Biochemist: A tryptophan on a strand sits at the heart of this site, with other aromatic residues and several loops around it. The target is a cell wall binding repeat-containing protein from Alphaproteobacteria, and the binder is a helical minibinder of 79 residues.

Target sequence: MANAIWYYNRNGEPAFYRDGDNAYRHGKRLYWISGGNWYSNASGAARRELYESGKWLFDNSGTGQFYRS

Starting binder: SKKQLEIMKDAMVDAFKEIFDPELAKRLEKEAKKKFEKLAKKMSSSPESQRKAFREMVDFMNNLYKKGMAEKKAKEANQ

Predicted starting complex, target first:
Amino acid sequence: MANAIWYYNRNGEPAFYRDGDNAYRHGKRLYWISGGNWYSNASGAARRELYESGKWLFDNSGTGQFYRS
Amino acid sequence: SKKQLEIMKDAMVDAFKEIFDPELAKRLEKEAKKKFEKLAKKMSSSPESQRKAFREMVDFMNNLYKKGMAEKKAKEANQ
Repeated sequence: MANAIWYYNRNGEPAFYRDGDNAYRHGKRLYWISGGNWYSNASGAARRELYESGKWLFDNSGTGQFYRS
Repeated sequence: SKKQLEIMKDAMVDAFKEIFDPELAKRLEKEAKKKFEKLAKKMSSSPESQRKAFREMVDFMNNLYKKGMAEKKAKEANQ
């Protein structure tokens, strides 16, 4: 199965990790992932929070927020 | 650290290669490499120096991405 993949914030610090189609911090799911899009259900409905291109995650305004190796 | 800064740069270069045509992606990669080398040379081991270098690199890379997107949109509008 997929290995955990760590993502880093813009200061180079670990932010969360991906395991399969979910991303977690401190054991809590922050995002679920489909088709390169990262969603949350914080508002009670699926909302894309980030999209992945290459090894960077961008917010919906097109600003790169996180990256992986 | 310098290695982590390089990883950050390489991750965005991968995004350039996915989004932009090869000629544009190569130009943006060259600019990214030059900025990385400049920041890596002046970055010290202090937390403040590293934070500043990361901030400058991230801002530079995001500006490159925006420039590339503007060029891409302009090219598409002329076709």

Structural biologist: Every structure and every change in binding here is computed rather than measured. Each trial makes substitutions in the best binder so far, the template, and is compared with it.

Biochemist: What does E18R+Y65R do?

Structural biologist: It is expected to reduce affinity. In the template, E18 on helix 1 hydrogen-bonds to the backbone of target G54, while Y65 on helix 3 bonds to target Y51 and rests on F58. The variant cannot be placed reliably, so the arginines' contacts are unknown.

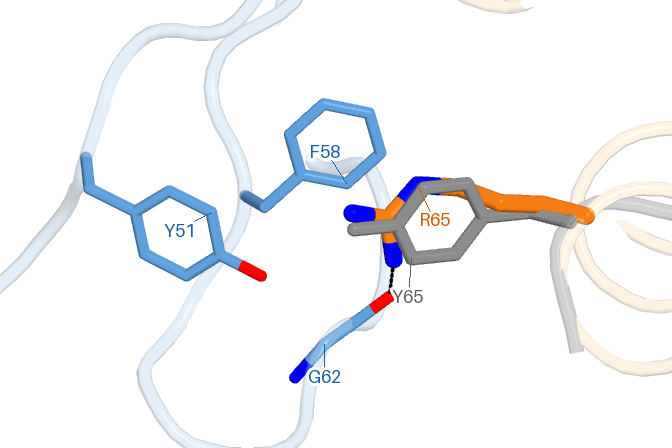
Y65R beside target Y51, F58 and G62, with the old side chain gray, the new one orange and target residues blue. In every panel, a dashed line is a polar contact in that particular model; the discussion ignores those that don't recur across predictions.

Biochemist: And V58A, on helix 3?

Structural biologist: The calculation strongly favors it, and it becomes the template. Alanine lies against target loop residue R10, as valine does, and binder M8 now reaches R10 too, though binder Q4 and I19 lose some packing. The smaller side chain may let R10 settle between the helices.

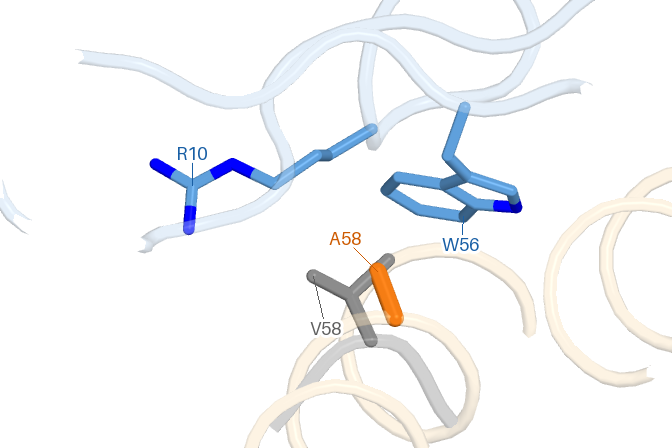
V58A with target R10 and W56.

Biochemist: What about A15L+E18F, on helix 1?

Structural biologist: That pair is strongly disfavored by the calculation. Leucine keeps alanine's contact with target S53 and adds F58, but phenylalanine gives up the bond to target G54 and finds no lasting partner. Binder M8 and A11 also lose backbone hydrogen bonds, suggesting that the helix is displaced.

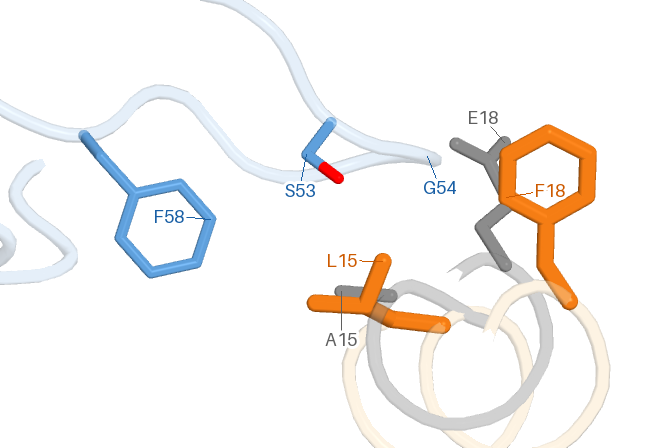
A15L+E18F near target S53, G54 and F58.

Biochemist: How does A11V fare?

Structural biologist: It is expected to reduce affinity sharply. Binder A11 nestles against target K55 and W56, its backbone hydrogen-bonded to that of K55. Valine yields no dependable model, probably because so close an approach leaves no room for branching.

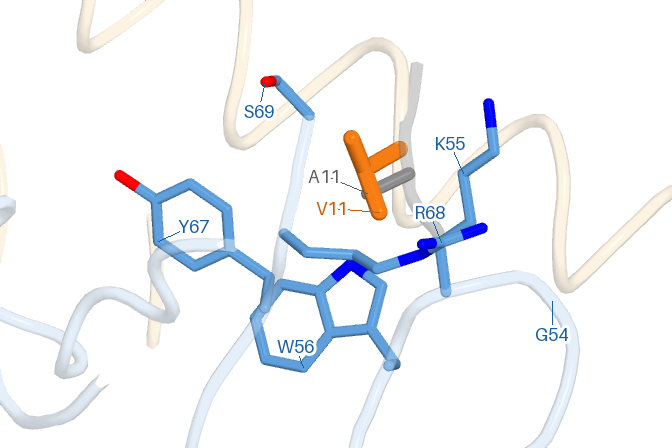
A11V among target K55, W56 and Y67.

Biochemist: What happens with A58S+N62S?

Structural biologist: A large drop in affinity is predicted. S58 adds a hydrogen bond to target R10, and S62 keeps asparagine's bond to the target G64 backbone. However, packing against G64 goes, as does binder A11's backbone bond. Extra hydrogen bonding may not repay a looser fit.

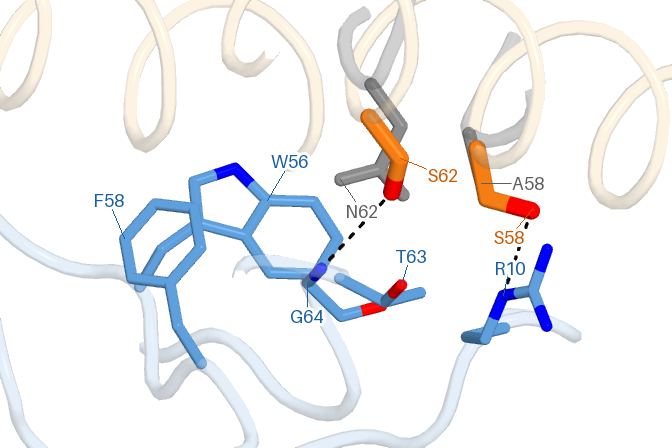
A58S+N62S with target R10, T63 and G64.

Biochemist: And A11G+A58L?

Structural biologist: The calculation heavily disfavors it. The template's alanines touch target K55, W56 and R10, but the variant has no trustworthy placement. Glycine could weaken helix 1, or leucine could crowd R10; this trial cannot separate them.

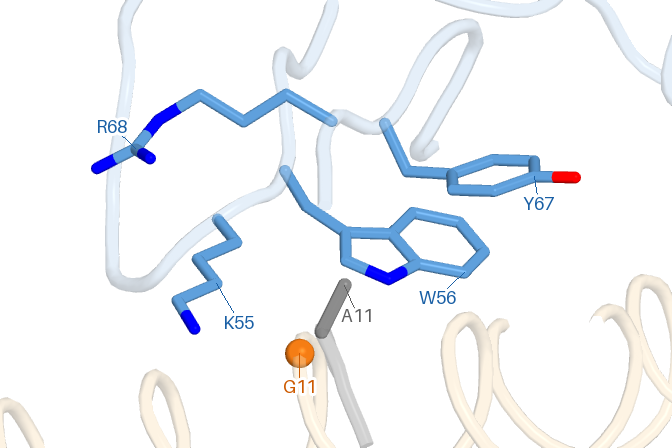
A11G near target K55, W56 and Y67.

Biochemist: What comes of E18N+N62R?

Structural biologist: Predicted affinity falls steeply. Both original residues hydrogen-bond to target loop backbones, E18 at G54 and N62 at G64. Disturbing both anchors may be the cause, though no reliable complex emerges to show it.

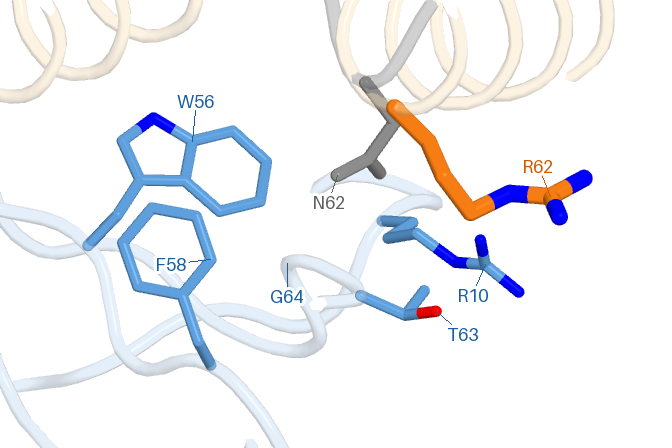
N62R beside target F58, T63 and G64.

Biochemist: What about E18K alone?

Structural biologist: It is expected to reduce affinity greatly. Lysine touches target G54 without glutamate's hydrogen bond, and target K55 loses both its salt bridge to binder D14 and its backbone bond to binder A11. This spot seems to want a hydrogen-bond acceptor, and a positive charge may also repel K55.

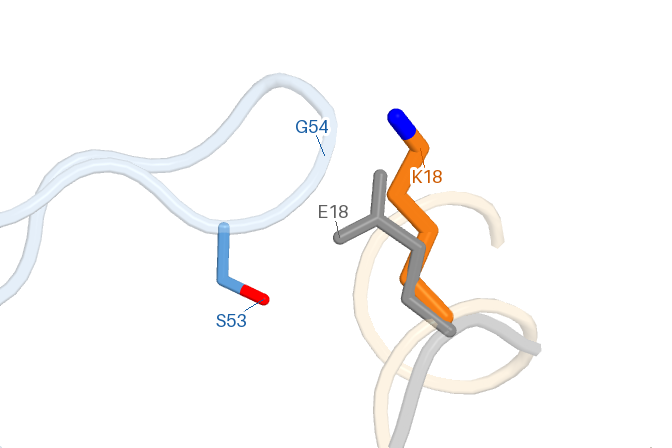
E18K with target S53 and G54.

Biochemist: And R55M, on helix 3?

Structural biologist: It is strongly disfavored by the calculation. Binder R55 sits near the like charge of target R10, which methionine only grazes. That repulsion disappears and binder D59 gains a salt bridge to R10, so the contacts do not explain the result.

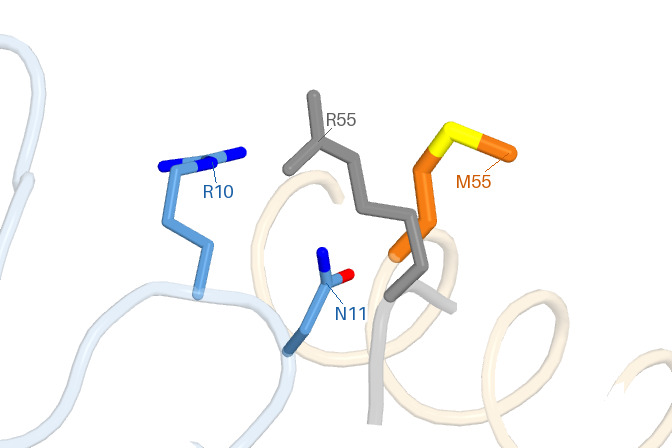
R55M near target R10 and N11.

Biochemist: How does Q4E+N62S compare?

Structural biologist: Lower affinity is expected. Position 4 only skims target Y67 with either side chain. Serine again keeps the bond to target G64 but not the packing, and binder I7 leaves Y67. New polar contacts with target R10 and T63 apparently fail to compensate.

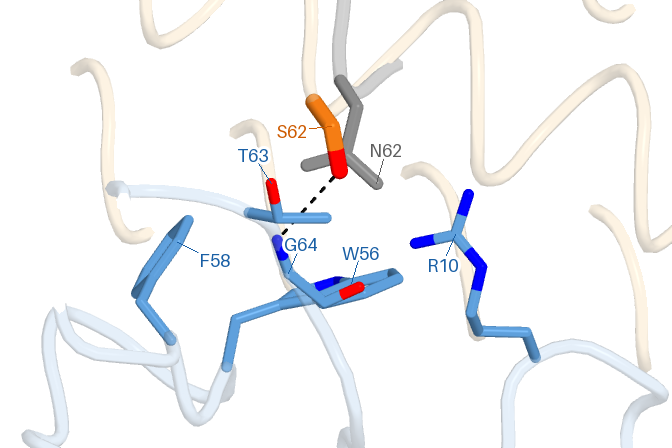
N62S beside target T63 and G64.

Biochemist: What does D14E+Y65W do?

Structural biologist: It is expected to enhance affinity, and both substitutions enter the template. E14 preserves the salt bridge to target K55 and, being longer, also lies along G54 and K55. W65 covers target F58 as tyrosine does, and binder R51 now meets target N11. Either the added reach or the broader ring could be responsible.

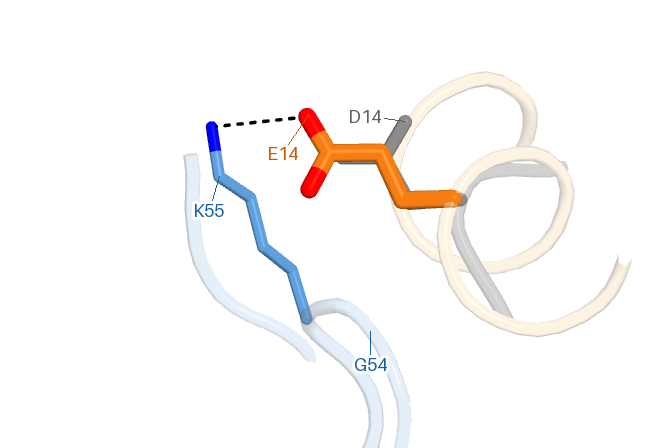
D14E with target G54 and K55.

Biochemist: And A11F+E14Q?

Structural biologist: The calculation disfavors it by a wide margin, offering no credible bound arrangement. Phenylalanine probably cannot fit where alanine meets target K55, and neutral glutamine cannot keep E14's salt bridge to that lysine.

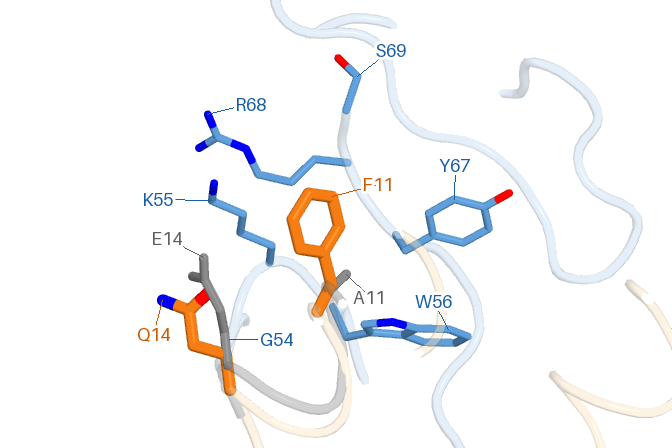
A11F+E14Q among target G54, K55, W56 and Y67.

Biochemist: What about E18T+K66A?

Structural biologist: That is expected to reduce affinity. Threonine merely brushes target S53 and G54, seemingly too short to make glutamate's bond to the backbone. Binder K66 has only a glancing contact with target G62 and T63, and alanine has none that persists.

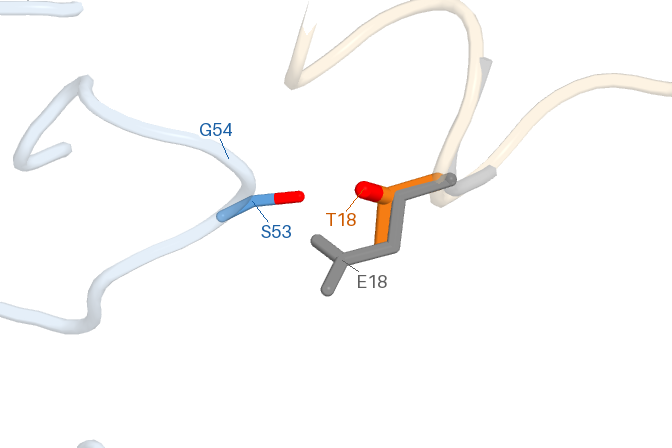
E18T near target S53 and G54.

Biochemist: How does M8L+D59E turn out?

Structural biologist: Much weaker binding is predicted. Binder M8 fits among target R10, W56 and Y67, with a backbone hydrogen bond to W56, whereas D59 hardly reaches R10. The variant's placement is uncertain, but branched leucine may suit that space less well than flexible methionine.

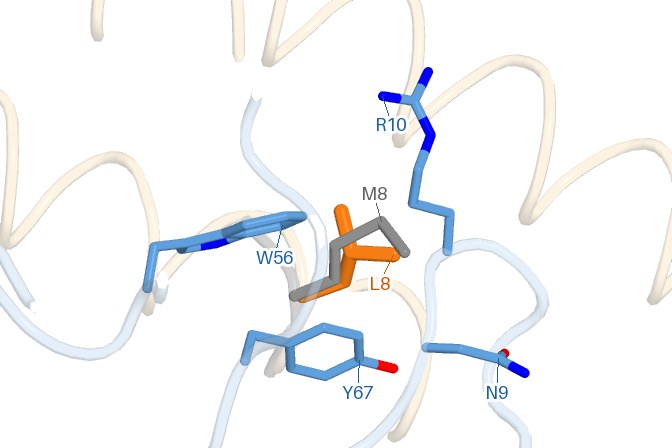
M8L among target R10, W56 and Y67.

Biochemist: And M12I+A15M?

Structural biologist: It is disfavored by the calculation. M12 spans target W56 and F58, while isoleucine reaches only W56. Methionine at 15 trades alanine's contact with target S53 for both rings, yet binder M8 and A11 lose their backbone bonds. The new packing may come at the cost of the helix's close seating.

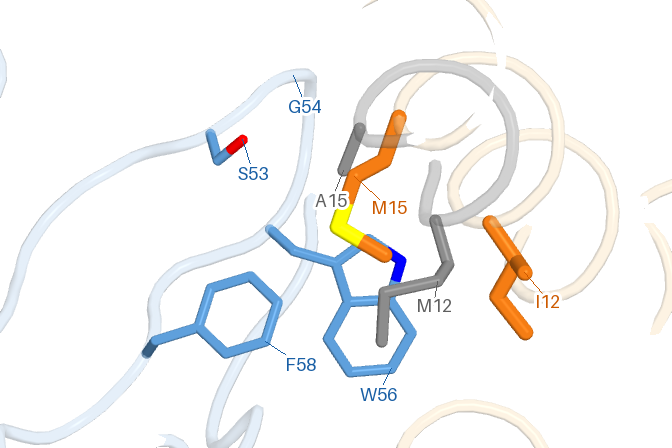
M12I+A15M with target S53, W56 and F58.

Biochemist: What follows from M8V+E14F?

Structural biologist: Affinity is expected to fall substantially. Valine retains the backbone bond to target W56 and the contact with Y67, but no longer packs against R10 or W56. Phenylalanine lies along target G54 and K55 without glutamate's salt bridge. Either loss could matter.

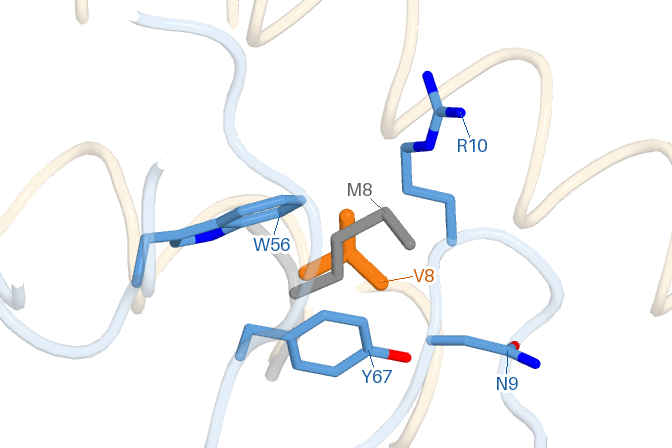
M8V beside target R10, W56 and Y67.

Biochemist: What about A11P+N62R?

Structural biologist: The calculation strongly disfavors it, and no convincing complex results. In the template, A11 and N62 bond to the target backbone at K55 and G64. Proline may distort helix 1, and arginine may be too long to replace asparagine.

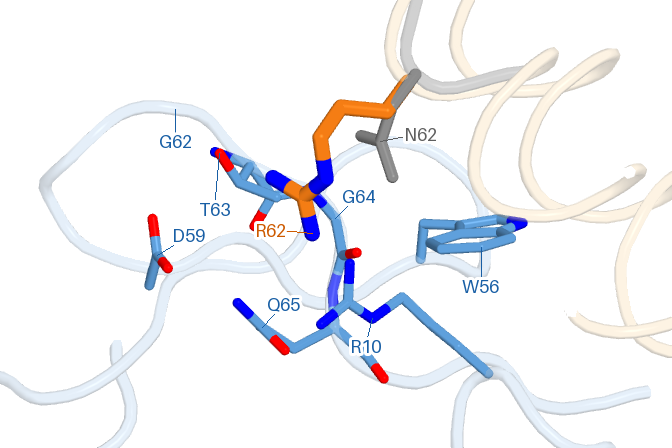
N62R, laid onto the earlier design's pose, near target G62, T63 and G64.

Biochemist: And I7A+A11E?

Structural biologist: A major loss of affinity is predicted, with the binder's position unresolved. Alanine would probably forfeit I7's packing against target Y67 and S69, while glutamate brings bulk and charge into A11's tight spot against target K55.

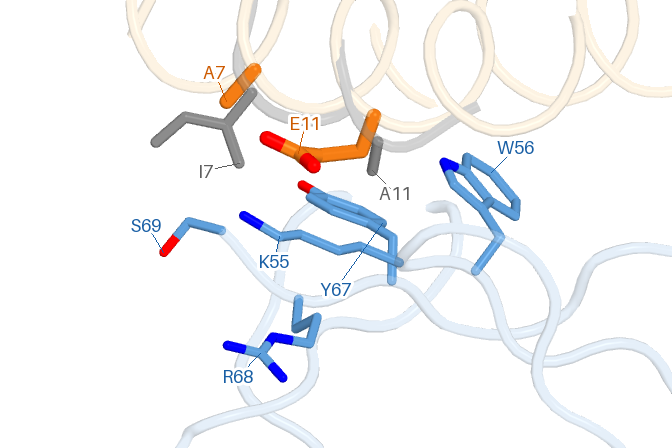
I7A+A11E with target K55, W56, Y67 and S69.

Biochemist: What does F54A+N78A do?

Structural biologist: It is favored by the calculation and becomes the template. F54 lies against target N11 and G12, while alanine keeps only N11; position 78 has no stable contact either way. Binder R55 gains a backbone-to-backbone bond with target R10 and binder Q4 packs against target Y67, although M8 loses R10. Removing the ring may let helix 3 approach the loop, but neither substitution is tried alone.

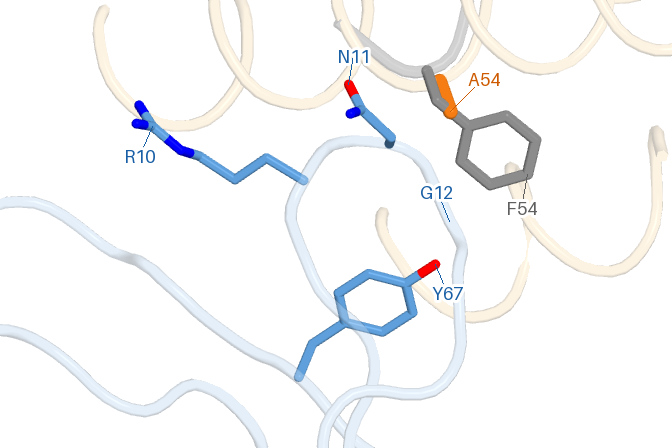
F54A near target R10, N11 and G12.

Biochemist: Which design comes out best overall?

Structural biologist: The one carrying D14E+F54A+V58A+Y65W+N78A. Its interface is confidently modelled, and its predicted affinity is far above that of the starting binder.

Final sequence: SKKQLEIMKDAMVEAFKEIFDPELAKRLEKEAKKKFEKLAKKMSSSPESQRKAAREMADFMNNLWKKGMAEKKAKEAAQ

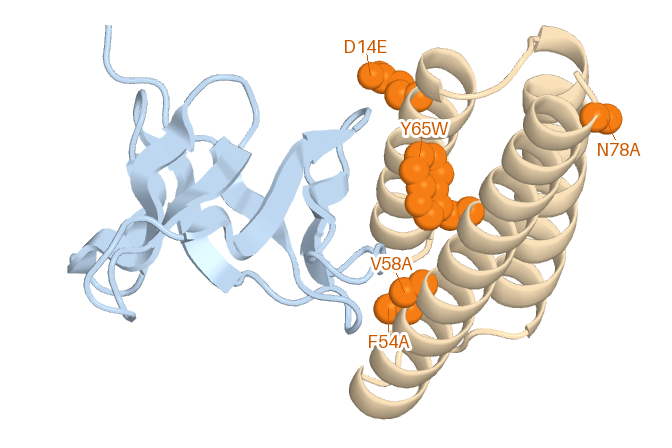
The final complex, with the target pale blue, the binder pale orange and side chains that differ from the start as orange spheres.

Biochemist: So what does this target want from a binder?

Structural biologist: The predictions favor two helices seated close enough to bond with its backbone. On helix 1, that means hydrophobic I7, M8 and M12 over the target's aromatic W56, F58 and Y67, with alanine at 11 and probably at 15. Glutamate suits position 14, pairing with target K55, and position 18, reaching the target G54 backbone.

On helix 3, they favor alanine at 58, and perhaps at 54, against the target's R10 loop. They also favor keeping R55, with asparagine at 62 for target G64 and an aromatic ring at 65 for target F58.

The clearest things to avoid are added bulk at 11, lysine at 18 and methionine at 55. Apart from these and alanine at 58, the preferences rest on paired substitutions and are less certain. A new contact alone is a poor guide, since every variant that gains the salt bridge from binder D59 to target R10 is still predicted to bind more weakly.